A lone tyrosine stands out in the binding site of this target, a Mur ligase C-terminal domain-containing protein from Paracoccaceae. It sits on a helical stretch that mixes nonpolar and charged side chains, bordered by loops and a strand.

Target sequence: MTQAQWPARMQRLLSGRLVELAGNAELWLDGGHNPAAGEALAAHIATLPKKSTYLICGMLNTKDILGYLKPFSAHVDGLIGVSIPNEINTLSAEETVGKARAAGMHSMAAQTIGNAIQTVIQKDPNARILLCGSLYLAGEILRQNNQPKG

The starting binder was a helical miniprotein of 80 residues: MSEQLKEFLKELPEAEDPYPHLDMLAYYAVFQREQAGSDKTAEDLAKEFYEVMKGLVSPEKLIPYYEFMLRRFKEIMAQQ

Every structure and change in binding described here came from computation, not experiment. Each mutant was compared with its parent, the best design up to that point.

The binder's second helix made most of the starting contacts, laying Met24, Tyr27, Tyr28 and Phe31 against the target. On that helix, Glu34→Gly replaced a residue with no lasting target contact. Predicted affinity was higher, and the mutant became the parent. Glycine made no steady contact either, and it usually destabilizes helices, so the interface offered no explanation.

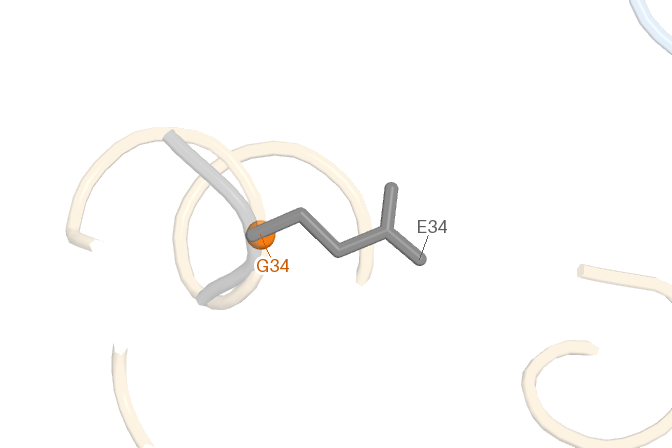
Glu34→Gly, with no target residue near enough to draw; close-ups show the old side chain in gray, the new one in orange and target residues in blue. Each close-up shows one of several predicted models, with close polar atoms joined by dashes; only those that persist from model to model count as bonds in the text.

Phe31→Gln changed a ring that rested against the target's Gln11, Leu13, Leu29 and Leu142. The substitution was predicted to weaken binding greatly, and the mutant could not be placed reliably on the target. A polar amide was probably a poor partner for three leucines, which offer no side-chain hydrogen bonds.

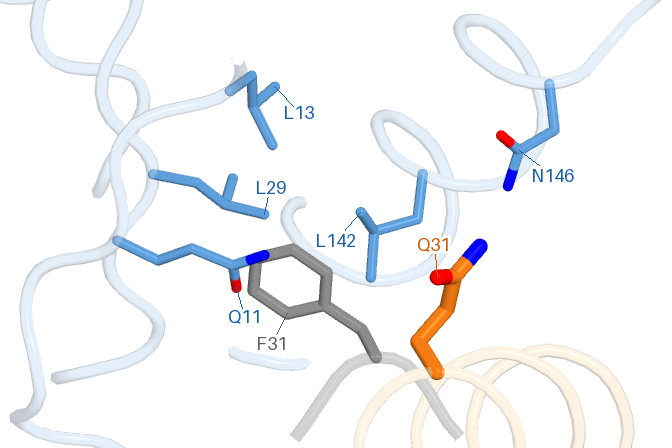
Phe31→Gln beside target Gln11, Leu13, Leu29 and Leu142.

One turn earlier, Tyr27→Asp replaced a ring lying over the target's Gly139, Leu142 and Arg143. Predicted affinity fell steeply, and no trustworthy complex emerged. Although aspartate can pair with arginine, it was probably too short and polar to cover the leucine and the arginine's hydrocarbon stem.

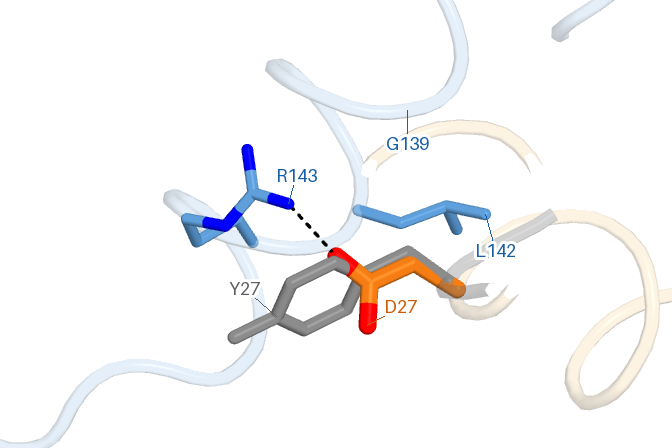
Tyr27→Asp with target Gly139, Leu142 and Arg143.

Phe31→Ile put an aliphatic side chain in place of the ring that met the target's leucine cluster. Predicted affinity was much lower, with the binding mode left uncertain. Hydrophobicity alone was evidently insufficient. Isoleucine branches right beside the backbone, which may have suited neither the helix nor the pocket.

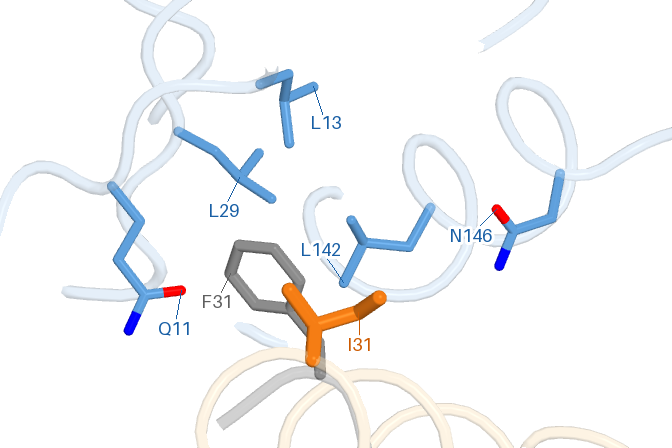
Phe31→Ile among target Leu13, Leu29 and Leu142, with Gln11.

In the first helix, Gln4→Arg altered a residue that only grazed the target's Arg9, Asp30, Gly31 and Gly32. This was predicted to weaken binding. No dependable arrangement was found, but extra bulk and positive charge near target Arg9 may have outweighed any attraction to Asp30.

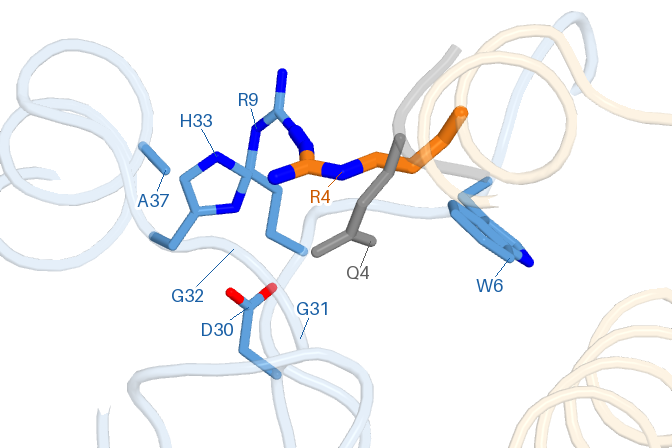
Gln4→Arg near target Arg9, Asp30, Gly31 and Gly32.

Tyr28→Phe removed the hydroxyl from a ring nestled against the target's Leu135, Ala138 and Leu142. Predicted affinity dropped, and the binder's placement became doubtful. The parent's nonpolar contacts did not explain this, though the result suggested a role for the hydroxyl itself.

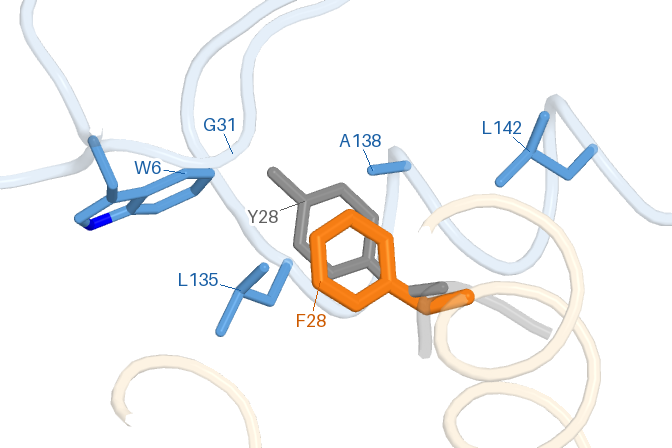
Tyr28→Phe with target Gly31, Leu135, Ala138 and Leu142.

Gln4→Pro/Glu11→Asn/Phe31→Arg changed the lightly touching glutamine, a glutamate salt-bridged to target Lys63, and the ring in the leucine cluster. Together they were predicted to weaken binding severely, and no credible complex was obtained. Proline in a helix, a lost charge pair and a charge among leucines were all plausible, inseparable causes.

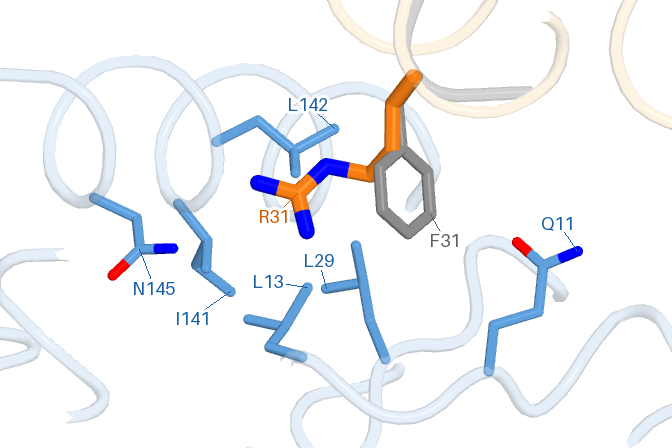
Phe31→Arg, overlaid on the parent's pose, near target Gln11, Leu13, Leu29 and Leu142.

In Leu5→Phe/Phe31→Met/Gln35→His, the original leucine brushed target Leu135, the phenylalanine met the leucine cluster, and the glutamine leaned on target Gln11. Predicted affinity was far below the parent's, and the mutant's position was unresolved. Flexible methionine may have filled the pocket poorly, but either companion could have been responsible.

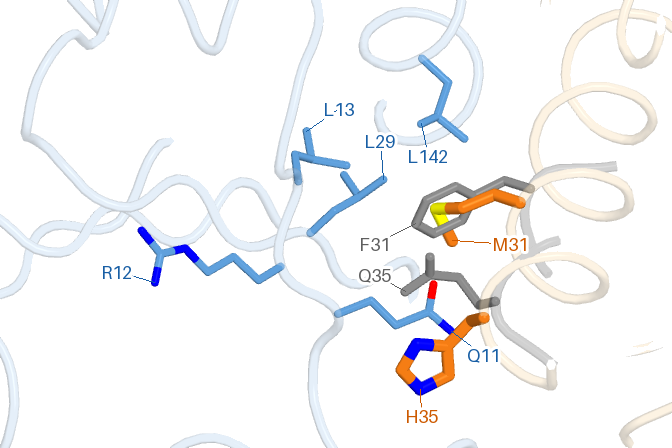
Phe31→Met/Gln35→His beside target Gln11, Arg12, Leu13 and Leu142.

Glu14→Asp/Pro20→Tyr/Asp23→Glu replaced three residues that had no persistent contact with the target. The combination was predicted to strengthen binding and was carried forward. Tyr20 lay against target Asn86 and hydrogen-bonded to Glu140, while Asp14 and Glu23 just reached target Asn89 and Arg143, respectively. A wider interface probably helped, though no single substitution could be credited.

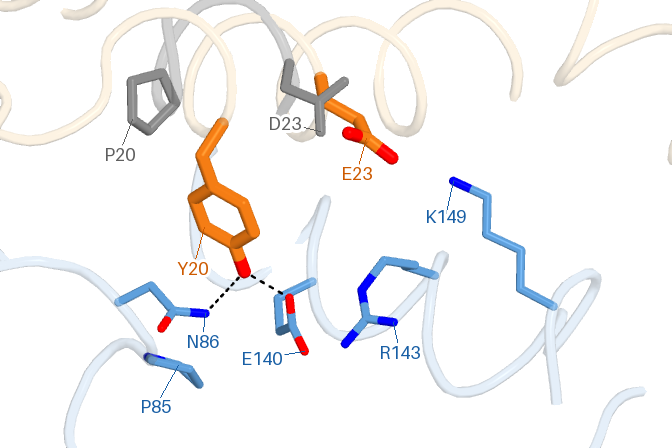
Pro20→Tyr/Asp23→Glu with target Pro85, Asn86, Glu140 and Arg143.

Leu9→Gln changed a first-helix residue that made no regular target contact. The mutant had lower predicted affinity. Glutamine also stayed clear of the target, so any cause was probably indirect, perhaps poorer packing between the binder's own helices.

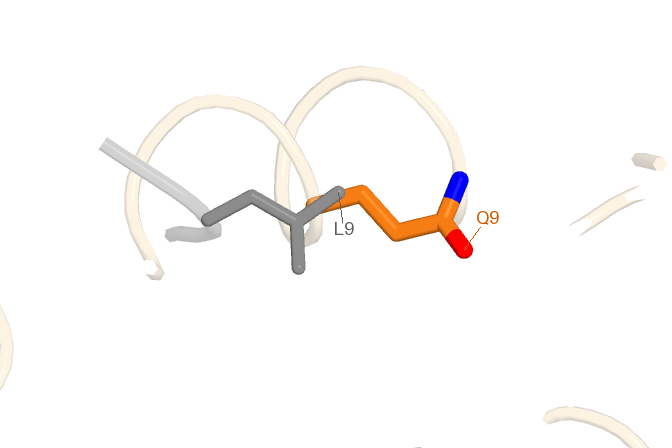
Leu9→Gln, with no target residue within drawing distance.

Tyr20→Ser/Leu25→Tyr/Tyr28→Lys altered the tyrosine reaching target Asn86 and Glu140, a leucine touching target Leu135, and the tyrosine covering target Leu135 and Ala138. A large loss of affinity was predicted, without a reliable model of the complex. Removing two rings while putting bulk and charge beside Leu135 probably spoiled the fit, but the contributions could not be separated.

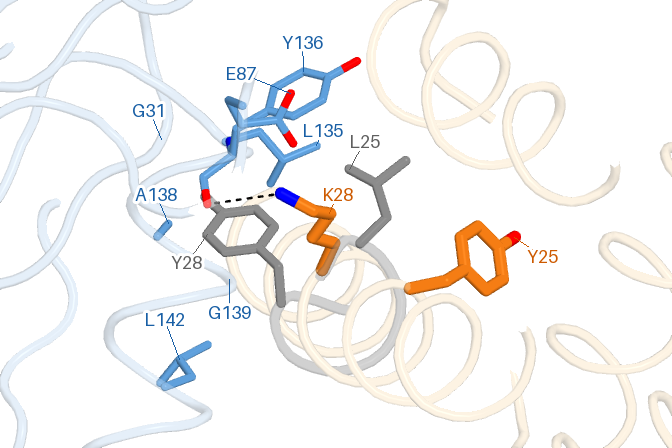
Leu25→Tyr/Tyr28→Lys around target Leu135, Tyr136 and Ala138.

Phe31→Leu exchanged the ring touching target Gln11, Leu13, Leu29 and Leu142 for a smaller side chain. It was predicted to strengthen binding greatly, making this mutant the parent. Leu31 kept those contacts except Leu29, and the binder shifted. Gln4 gained a hydrogen bond to target Asp30, and Phe8 settled against target Gly31 and Gly32. The binder gave up Glu11's salt bridge to Lys63, Tyr20's contact with Asn86 and His21's hydrogen bond to Glu87. Like phenylalanine, and unlike isoleucine or methionine, leucine forks at its second side-chain carbon. That shape, with less bulk, may have let the binder seat better.

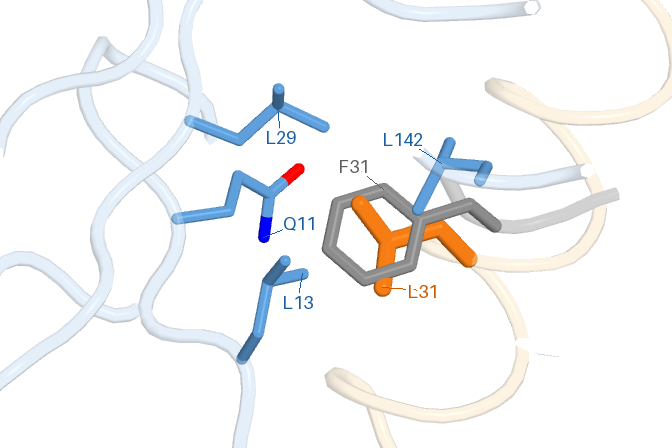
Phe31→Leu against target Gln11, Leu13, Leu29 and Leu142.

Tyr20→Lys replaced a ring that now lay on target Tyr136 and hydrogen-bonded to Glu140. Predicted affinity was essentially unchanged, and the parent was retained. Lysine still touched Tyr136, formed a salt bridge with target Glu87 and hydrogen-bonded to the backbone of Asn86, while binder Met24 lost contact with Glu140. One set of interactions apparently compensated for another.

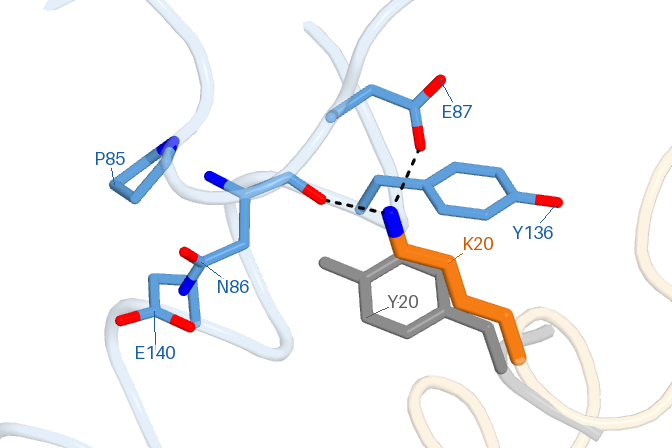
Tyr20→Lys with target Asn86, Glu87, Tyr136 and Glu140.

In Met24→Glu/Leu25→Val/Ala36→Glu, the methionine had spanned target Leu135, Tyr136, Gly139 and Glu140, the leucine had touched Leu135, and the alanine had no stable contact. The set was predicted to weaken binding sharply and gave no convincing bound structure. Burying a carboxylate near target Glu140 was a likely liability, although it was not tested alone.

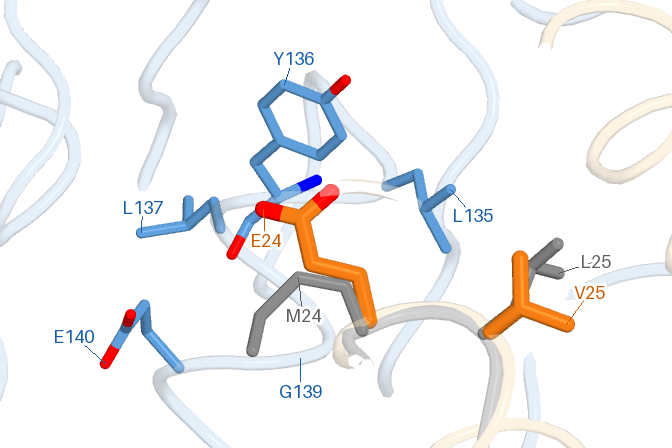
Met24→Glu/Leu25→Val, superimposed on the parent's pose, by target Leu135, Tyr136, Gly139 and Glu140.

Glu16→Gln neutralized a binder loop residue that hydrogen-bonded to target Asn89. Predicted affinity was much lower. Glutamine rested on target Ile88 instead, while binder Phe8 lost contact with Gly32 and binder His21 with Leu135. The carboxylate, a stronger hydrogen-bond acceptor than an amide, may have anchored the loop and thereby positioned both flanking helices.

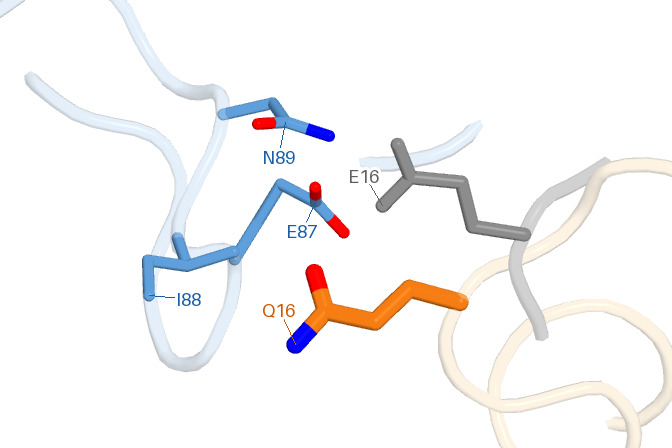
Glu16→Gln near target Glu87, Ile88 and Asn89.

Tyr28→Gln replaced a ring that by now touched target Asp30, Gly31, Leu135 and Ala138 and hydrogen-bonded to the Gly31 backbone. A steep decline in affinity was predicted, and the binder's orientation could not be established. Glutamine offered a polar tip without the ring, as phenylalanine had offered the ring without the hydroxyl, so this position appeared to need both.

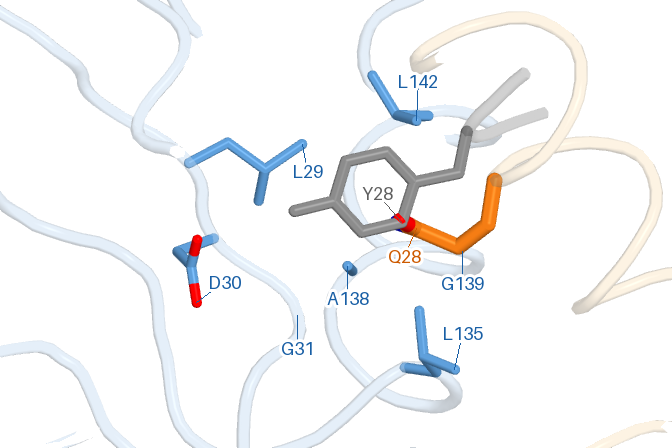
Tyr28→Gln among target Asp30, Gly31, Leu135 and Ala138.

The best design overall carried Glu14→Asp/Pro20→Tyr/Asp23→Glu/Phe31→Leu/Glu34→Gly. Its interface was modelled with confidence, and its predicted affinity was far higher than that of the starting binder.

Final sequence: MSEQLKEFLKELPDAEDPYYHLEMLAYYAVLQRGQAGSDKTAEDLAKEFYEVMKGLVSPEKLIPYYEFMLRRFKEIMAQQ

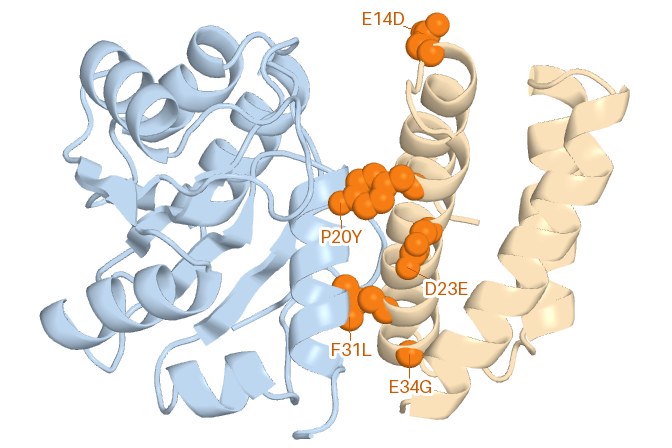
The final complex, with the target in pale blue, the binder in pale orange and side chains that differ from the start as orange spheres.

The predictions favored a binder that covered the target from Leu135 to Arg143 with a closely fitted, largely nonpolar helix face. Leucine was the best residue tried at binder position 31, against target Leu13 and Leu142. Tyrosine was preferred at 27, over Leu142 and Arg143, and at 28, where it combined packing with a backbone hydrogen bond. Met24 and Leu25 completed this face, though they were changed only in combinations.

At the rim, the predictions favored glutamate at binder position 16 for target Asn89 and glutamine over arginine at 4, near target Asp30, while position 20 accepted tyrosine or lysine. They argued against polar or charged replacements in the central face, isoleucine at 31, removal of the Tyr28 hydroxyl, and a polar residue in place of binder Leu9, even though it lay outside the interface.